Substitutions in a nanobody against Acer PHLOEM PROTEIN 2-LIKE A9-like

The starting design was a 119-residue nanobody that laid its CDR2 and CDR3 across an aromatic-rich face of Protein PHLOEM PROTEIN 2-LIKE A9-like, from Acer. Every structure and binding effect described here was computed, and nothing was measured.

The target, possibly one domain of the full protein: MSHHEPESSEVSKTADETEITIRPRGFNIVWGKDTRYWQLPEKSLIIKTSTAEDLNRNKDTEAAAELKQVCWLEITGSVDVKAGKKYAIEFQVSMKPDAFGWSGCPVFMMAKVGKKGKYIWKKITTLEKRTNTDPFSIPETNSQLTIDVSSNATAPDNKLFFGLYEVWSGKWKGGLLIHKAIIRQI

The starting nanobody: QVQLVESGGGLVQAGGSLRLSCGASGTIVRYYNMGWYRQASGKQRELVASILNKGLTLYADSVKGRFTISRDNAKNTVYLQMNSLKPEDTAVYYCKAWKRRGPGIEHYWGQGTQVTVSS

The two are predicted to dock like this:
Amino acid sequence: MSHHEPESSEVSKTADETEITIRPRGFNIVWGKDTRYWQLPEKSLIIKTSTAEDLNRNKDTEAAAELKQVCWLEITGSVDVKAGKKYAIEFQVSMKPDAFGWSGCPVFMMAKVGKKGKYIWKKITTLEKRTNTDPFSIPETNSQLTIDVSSNATAPDNKLFFGLYEVWSGKWKGGLLIHKAIIRQI
Amino acid sequence: QVQLVESGGGLVQAGGSLRLSCGASGTIVRYYNMGWYRQASGKQRELVASILNKGLTLYADSVKGRFTISRDNAKNTVYLQMNSLKPEDTAVYYCKAWKRRGPGIEHYWGQGTQVTVSS
């Protein structure tokens, strides 16, 4: 199995910890190591010298993970979240001009808090109807995927698991670019 | 070869309940993703509920809160509990088992069981 394992260095938080950003190498990606199916951005645009100036520049310069083609789309991640807070989960994505295979595919985003938590989900219908290549959010901003964290949640039950799935159709699909995930306290 | 056999369909009044069962040959229910699909006359087959190998459950919007999918690995069986049935739930219900196979999907379908909900 050629999964890409998440790299913790690809996760960042704002100073007030209300917004968490996960760059593409921070996800678990089924088939993510196999360049026949995925092209991940090169590790660290921060270059090997990682000065404070390089770190500041790097927060605005990220490349996307490219889904070349798969029958099985599964991208997951996890982050620590605060008890008693509510979060919205989104991916920022775009579609290449030659994107294919998305018509009629049942694409879902799913999330839960804690390993024994109940999943919430949203169906994603916006991948098949793109007329341009500009980045956009999934789910749409007026239909967010949101989840409440119990005020009694403590480690390890304070971990939010989330993902993007198309594992039903068996259809080949590709041309999706994953720019990042954002988990925002709301 | 995996064989899936559905049972539990029938005629029921609106508001009633049915429990569908899907028995599988061999010990596959614990290793495969399992799901229920339905096809109403003149319509395309649609996903009703699925339970992924790692326990993720998903339901069509039209059945959320009324239907529950579950699996019993010891009996190698998947169930669909259908409550508060409506006439629009009338369809042939099919069981599906599937998993990744290389870059693709390996899948098997049952023969289907008819569910008819009268008003």
């Amino acid at each position: 199995m050629s999964h890409h394992e998440p790299e913790s260095s690809e996760v960042s938080k704002t100073a007030d910890e209300t917004e968490i950003t996960i760059r593409p190498r921070g996800f678990n990606i089924v088939w993510g190591k196999d360049t026949r199916y995925w092209q991940l951005p090169e590790k660290s645009l921060i270059i090997k010298t990682s000065t404070a100036e390089d770190l500041n520049r790097n927060k605005d310069t990220e490349a996307a993970a490219e889904l070349k083609q798969v029958c099985w789309l599964e991208i997951t991640g996890s982050v620590d979240v605060k008890a008693g807070k509510k979060y919205a989960i989104e991916f920022q994505v775009s579609m290449k001009p030659d994107a294919f295979g998305w018509s009629g595919c049942p694409v879902f985003m799913m999330a839960k808090v804690g390993k024994k938590g109940k999943y919430i989900w949203k169906k994603i219908t916006t991948l098949e109807k793109r007329t341009n290549t500009d980045p956009f959010s999934i789910p749409e901003t007026n239909s967010q995927l949101t989840i409440d964290v119990s005020s009694n949640a403590t480690a390890p039950d304070n971990k939010l698991f989330f993902g993007l799935y198309e594992v039903w159709s068996g259809k080949w699909k590709g041309g999706l670019l994953i720019h990042k995930a954002i988990i925002r306290q709301i | 070869q995996v064989q899936l056999v559905e049972s539990g369909g029938g005629l029921v009044q609106a508001g009633g309940s049915l429990r569908l069962s899907c028995g599988a040959s061999g010990t596959i229910v614990r290793y495969y993703n399992m799901g229920w699909y339905r096809q109403a006359s003149g319509k395309q087959r649609e996903l009703v509920a699925s339970i992924l190998n790692k326990g993720l459950t998903l339901y069509a919007d039209s059945v959320k809160g009324r239907f529950t999918i579950s699996r019993d690995n010891a009996k190698n069986t998947v169930y669909l509990q259908m409550n508060s049935l409506k006439p629009e739930d009338t369809a042939v219900y099919y069981c599906k088992a599937w998993k990744r196979r290389g870059p693709g999907i390996e899948h098997y379908w049952g023969q289907g069981t008819q569910v008819t909900v009268s008003s």

Numbering runs sequentially along each chain, without an antibody scheme. In CDR2, binder L56 and L58 covered target strand residues, including F108 and M110. In CDR3, binder W98 lay against target loop residues W72 and W168, while P103 reached toward target Y37. Each round below modified the incumbent, meaning the best design so far, and was compared with it.

Round 1 tried P103F, and predicted affinity was lower. The CDR3 proline had rested against target Y37 and W172. Phenylalanine kept Y37 but traded W172 for W31 and R36. A bulky aromatic ring may have fitted awkwardly among these loops, although the contacts alone did not establish that. The starting design stayed the incumbent.

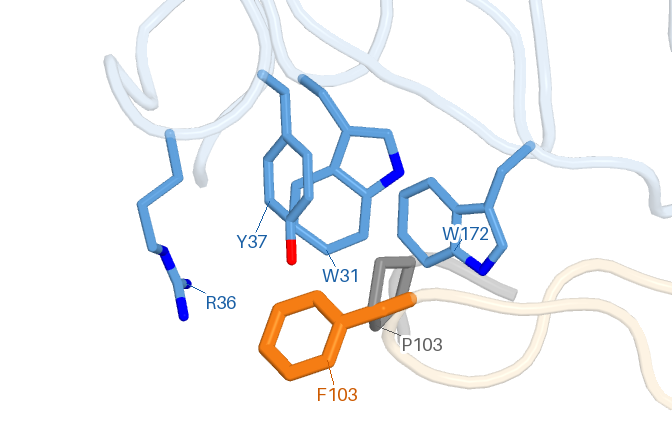
P103F beside target W31, R36, Y37 and W172, with the old side chain gray, the new one orange and target residues blue. Each close-up shows one of several predicted models, with close polar atoms joined by dashes; a bond that most other predictions lack is treated as absent in the text.

In round 2, T57V+L58I was expected to help, and it became the incumbent. Both positions are in CDR2. Residue 57 only grazed target W121 as either threonine or valine. At 58, isoleucine kept leucine's contacts with target F108 and W168 and exchanged M110 for W121, while binder L56 let go of target Y165. Branching closer to the backbone may have suited this aromatic surface, but neither substitution could be credited separately.

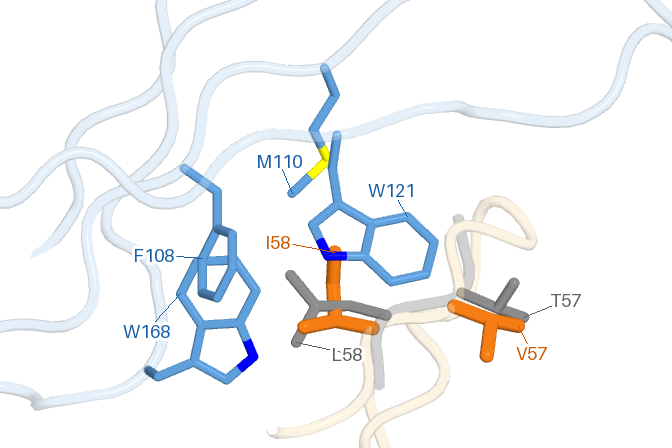
T57V+L58I with target F108, M110, W121 and W168.

K54N, in round 3, gave higher predicted affinity and was carried forward. The CDR2 lysine had formed a salt bridge with target E74, whereas asparagine hydrogen-bonded to target Y165. Exposed salt bridges often contribute little, because water competes for the charges and a long side chain must be held still. A short amide was plausibly the more economical partner.

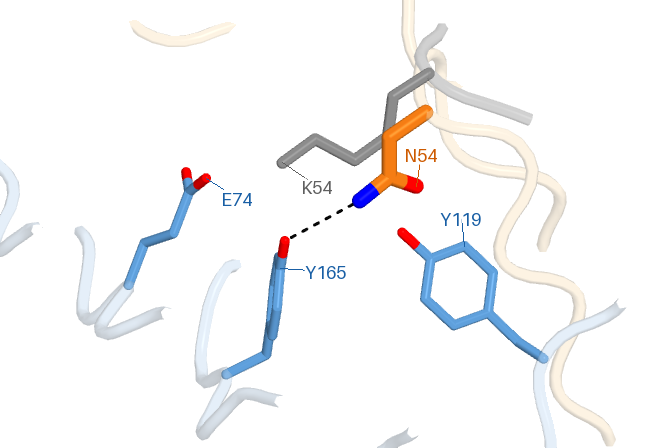
K54N with target E74, Y119 and Y165.

Round 4 combined I58Y+Y59F, and predicted affinity was much lower. Tyrosine at 58 still met target F108 and W121 but no longer W168, and residue 59, also in CDR2, remained at the fringe of W121. The bond from binder N54 to target Y165 disappeared, as did the contact between binder L56 and target W121. Those losses suggested that a large ring at 58 had displaced the loop, though the pair was not separated. Both were dropped.

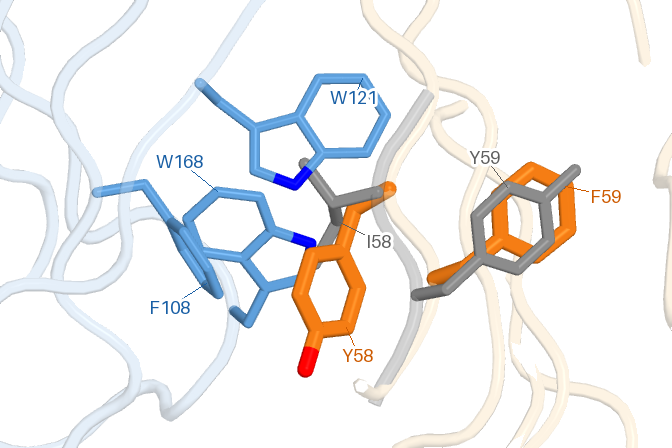
I58Y+Y59F with target F108, W121 and W168.

The CDR3 pair W98Q+P103Y, in round 5, was expected to hurt badly and was discarded. Glutamine preserved tryptophan's hydrogen bond to the backbone of target V167 and its contact with W168, but lost W72. Tyrosine at 103 touched target W31 and Y37, just as proline did in this incumbent. New contacts from binder S50 to target W168 and binder I105 to target C71 did not compensate. Losing the broad ring at 98 was a likely cost, and another aromatic at 103 may have added to it.

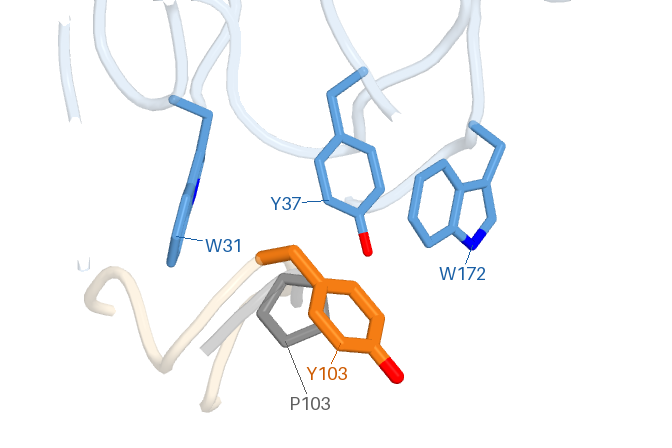
P103Y with target W31, Y37 and W172.

With I58T+Y59A in round 6, predicted affinity was lower, so the incumbent stood. Threonine branches like isoleucine but is shorter and polar, and it held target F108 and W121 while losing W168. Alanine at 59 stayed marginal to W121, and binder framework residue L47 picked up target F108. The missing W168 contact hinted that 58 needed more hydrophobic reach, with alanine's share unknown.

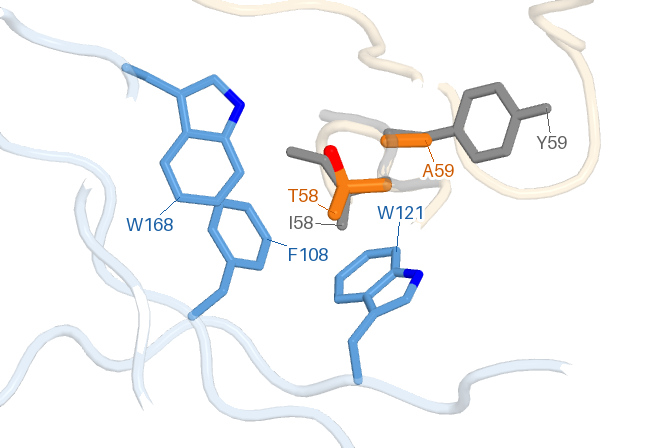
I58T+Y59A with target F108, W121 and W168.

Round 7 tested N54G, which was expected to hurt and was not kept. Without a side chain, position 54 lost its hydrogen bond to target Y165 and merely brushed Y119. Binder L56 also shifted from target W121 to Y165. This suggested that asparagine offered something beyond the removal of lysine, although glycine's flexibility could also have loosened the loop.

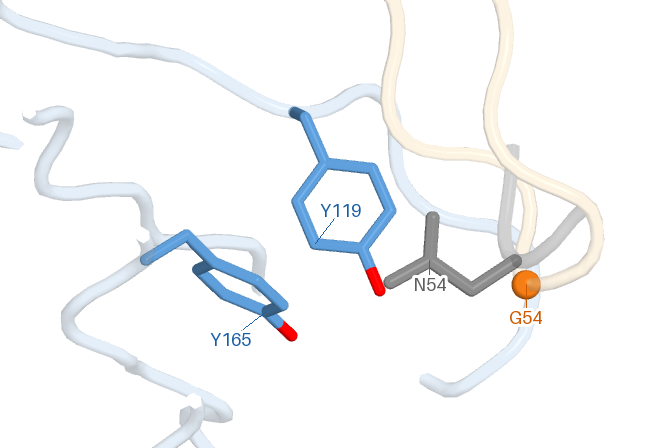
N54G with target Y119 and Y165.

H107Q left predicted affinity about the same in round 8, and the histidine stayed. Neither side chain at this CDR3 position made a lasting contact with the target, so there was probably little to gain or lose.

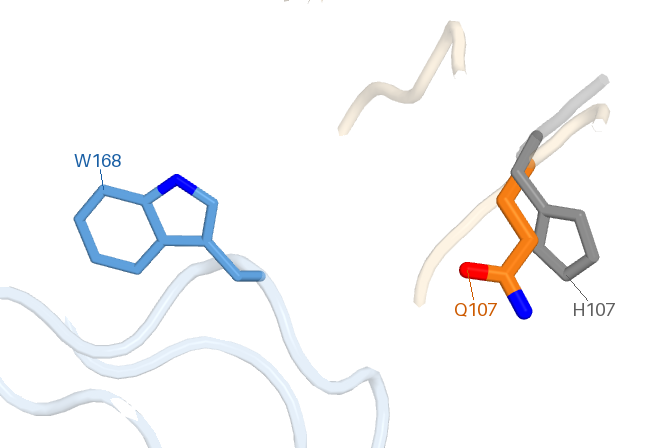
H107Q with target W168.

In round 9, L56F was expected to make little difference and was not adopted. The CDR2 leucine had covered target M110, Y119 and W121, and phenylalanine added F108 and W168. However, W168 lost its contact with binder L47 and its backbone hydrogen bond with binder K96. The larger ring seemed to gain about as much as it cost its neighbours.

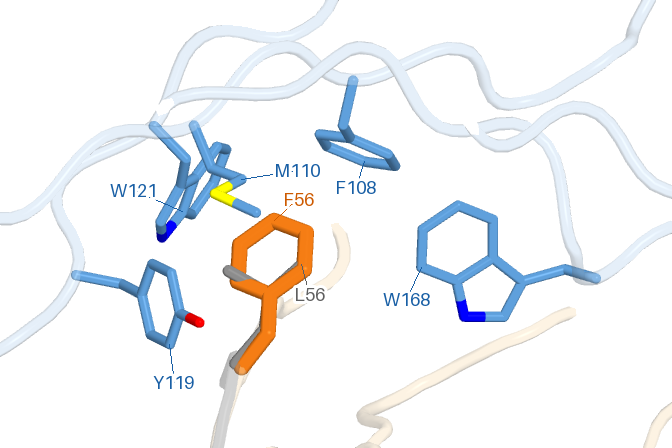
L56F with target F108, M110, Y119, W121 and W168.

Round 10 brought G55E+Y59F, with predicted affinity essentially unchanged and the incumbent retained. Both CDR2 positions stayed peripheral, 55 skimming target Y119 and 59 skimming W121, while binder L56 lost its W121 contact. The apparent tolerance of Y59F here pointed toward I58Y as the main problem in round 4.

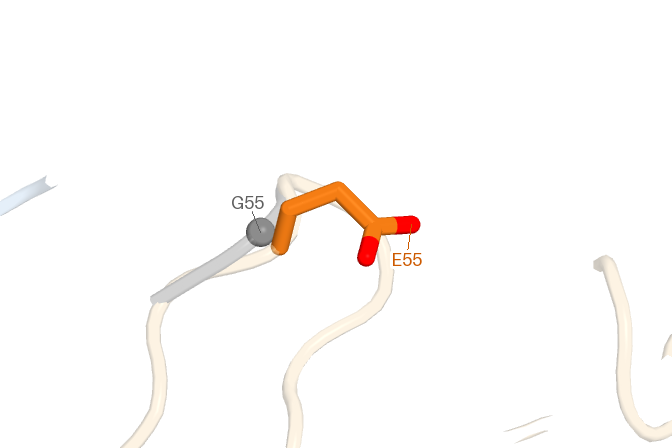
G55E, with no target residue near enough to be drawn.

Predicted affinity was far lower for N54Q+I58W in round 11, and both were dropped. Glutamine, one methylene longer than asparagine, lost the hydrogen bond to target Y165 and only grazed Y119 and Y165. Tryptophan at 58 kept target F108 and W121 but missed W168, as tyrosine and threonine had. A backbone hydrogen bond that the incumbent made from binder V57 to target W121 also went. Either enlargement could have pushed CDR2 out of position.

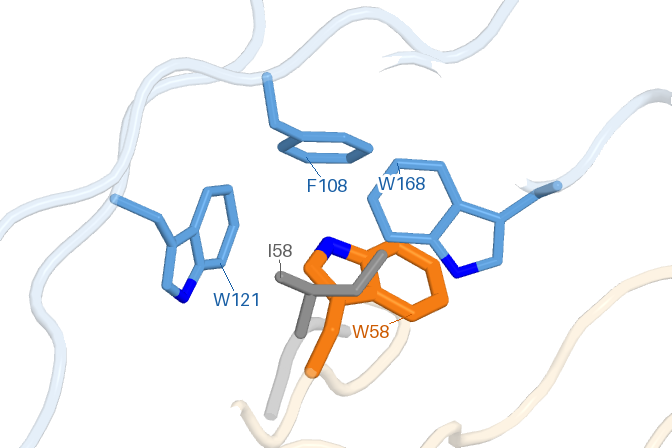
I58W with target F108, W121 and W168.

L56F+W98L, in round 12, was expected to hurt severely and was set aside. Leucine at 98 retained only target W72, giving up W168 and the bond to the V167 backbone. Phenylalanine at 56 kept target M110 and Y119 but swapped W121 for Y165. Binder N54 and V57 lost their hydrogen bonds, and binder I105 came off target W72. Binder S50 gained target W168 and binder Y59 settled against target W121, without making up the loss. Since L56F alone had been neutral, W98L was the likelier cause, perhaps because leucine could not span both target tryptophans.

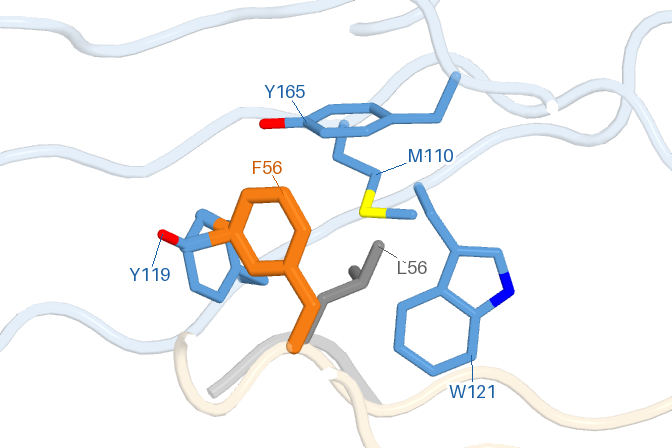
L56F with target M110, Y119, W121 and Y165.

Round 13 made the substitution Y59D, and its predicted affinity was higher, making it the incumbent. Aspartate, like tyrosine, hardly reached target W121. In the binder framework, L47 lost its contact with target W168 and K64 lost its contact with target W121. The contacts did not explain the gain.

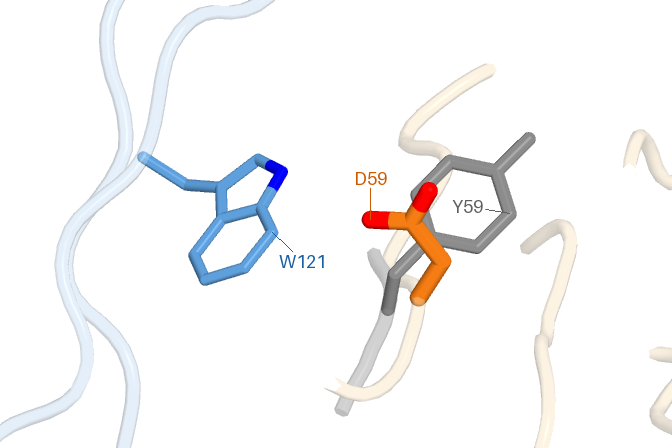
Y59D with target W121.

For W98F in round 14, predicted affinity held about level, and tryptophan was kept. Phenylalanine lost the hydrogen bond to the target V167 backbone but lay against W72, V167 and W168. The binder's own Y37, a framework residue, gained a bond to the target W168 backbone, and binder L47 met target P106 and W168. Meanwhile, binder L52 left target V167 and binder I105 left target G170. Taken with the glutamine and leucine variants, this suggested that an aromatic ring spanning W72 and W168 mattered more than the hydrogen bond.

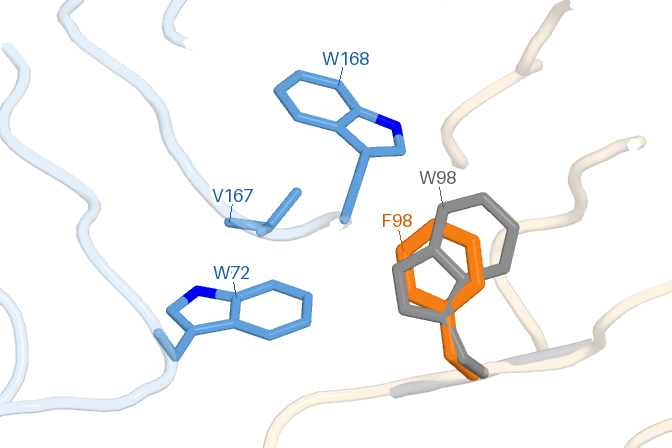
W98F with target W72, V167 and W168.

P103R, in round 15, was expected neither to help nor to hurt appreciably, so proline remained. Arginine kept the contacts with target W31 and Y37 and added W172, but placed its positive charge near target R36. Repulsion may have offset the extra contact.

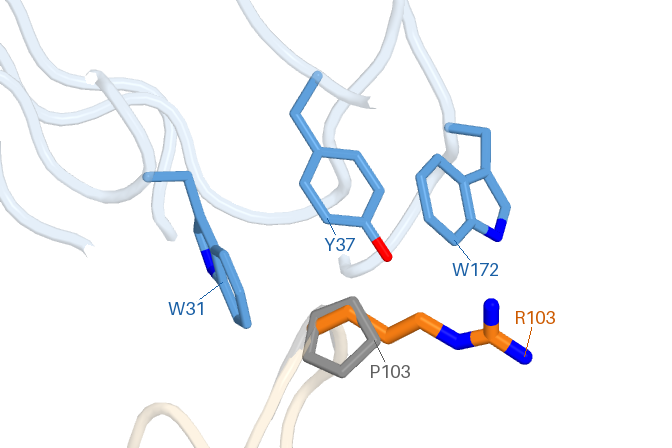
P103R with target W31, Y37 and W172.

Round 16 tried P103I, with no real change in predicted affinity or any change of incumbent. Isoleucine also added target W172 to W31 and Y37, this time without a charge. That made repulsion a less convincing account of round 15, and suggested that reaching W172 was simply worth little.

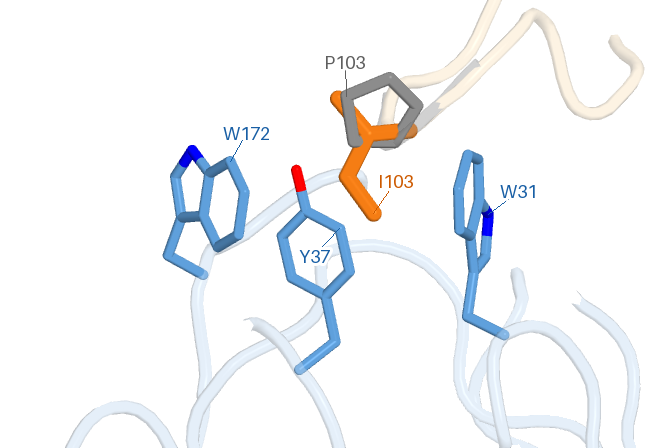
P103I with target W31, Y37 and W172.

Round 17 repeated L56F+W98L, now with D59 present, and predicted affinity was much lower. Phenylalanine at 56 matched leucine's contacts with target M110, Y119 and W121. Leucine at 98 again kept only target W72, losing W168 and the V167 backbone bond. Binder V57 lost its backbone bond to target W121, and binder I105 left target W72. With the contacts at 56 intact, the missing ring at 98 was again the likelier explanation, and the pair was dropped.

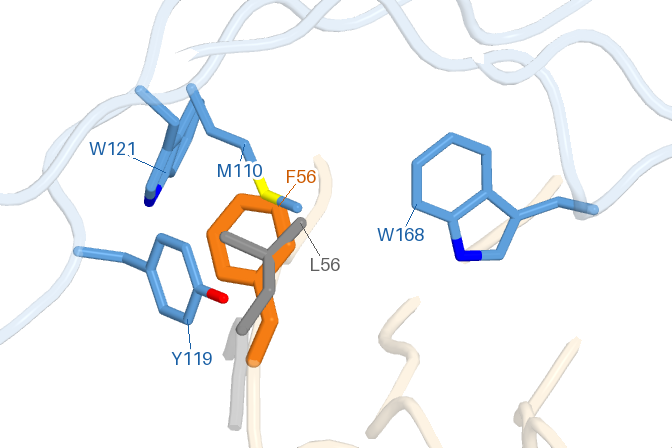
L56F with target M110, Y119, W121 and W168.

The best design overall was the round 13 incumbent, carrying K54N+T57V+L58I+Y59D, all in CDR2. Its predicted affinity was far higher than that of the start, and its interface was modelled with confidence.

The final nanobody: QVQLVESGGGLVQAGGSLRLSCGASGTIVRYYNMGWYRQASGKQRELVASILNNGLVIDADSVKGRFTISRDNAKNTVYLQMNSLKPEDTAVYYCKAWKRRGPGIEHYWGQGTQVTVSS

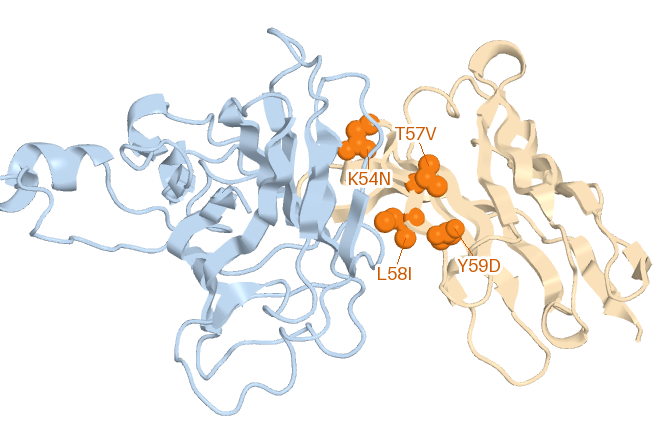
The whole final complex, with the target pale blue, the binder pale orange and side chains that differ from the start as orange spheres.

The predictions favored a binder that surrounded target W168. In the final model, binder L52, I58 and W98 lay against it, S50 hydrogen-bonded to it and K96 bonded to its backbone. Position 98 did best with an aromatic ring that also reached target W72, either tryptophan or phenylalanine. Position 58 favored a medium, branched hydrophobe, with isoleucine touching target F108, W121 and W168 beside the backbone bond from binder V57 to W121. Position 54 favored asparagine, bonded to target Y165, and 56 accepted leucine or phenylalanine over target M110, Y119 and W121. Aspartate was preferred at 59 for reasons that remained unclear, while 55 and 107 seemed tolerant of the substitutions tried, and 103 accepted proline, isoleucine or arginine.

The predictions argued against lysine or glycine at 54 and phenylalanine at 103. Designs with glutamine or leucine at 98, tyrosine, tryptophan or threonine at 58, glutamine at 54 or tyrosine at 103 also had lower predicted affinity, though each of these was tested only alongside another substitution. Added contacts alone, as at 56 and 103, brought no predicted gain.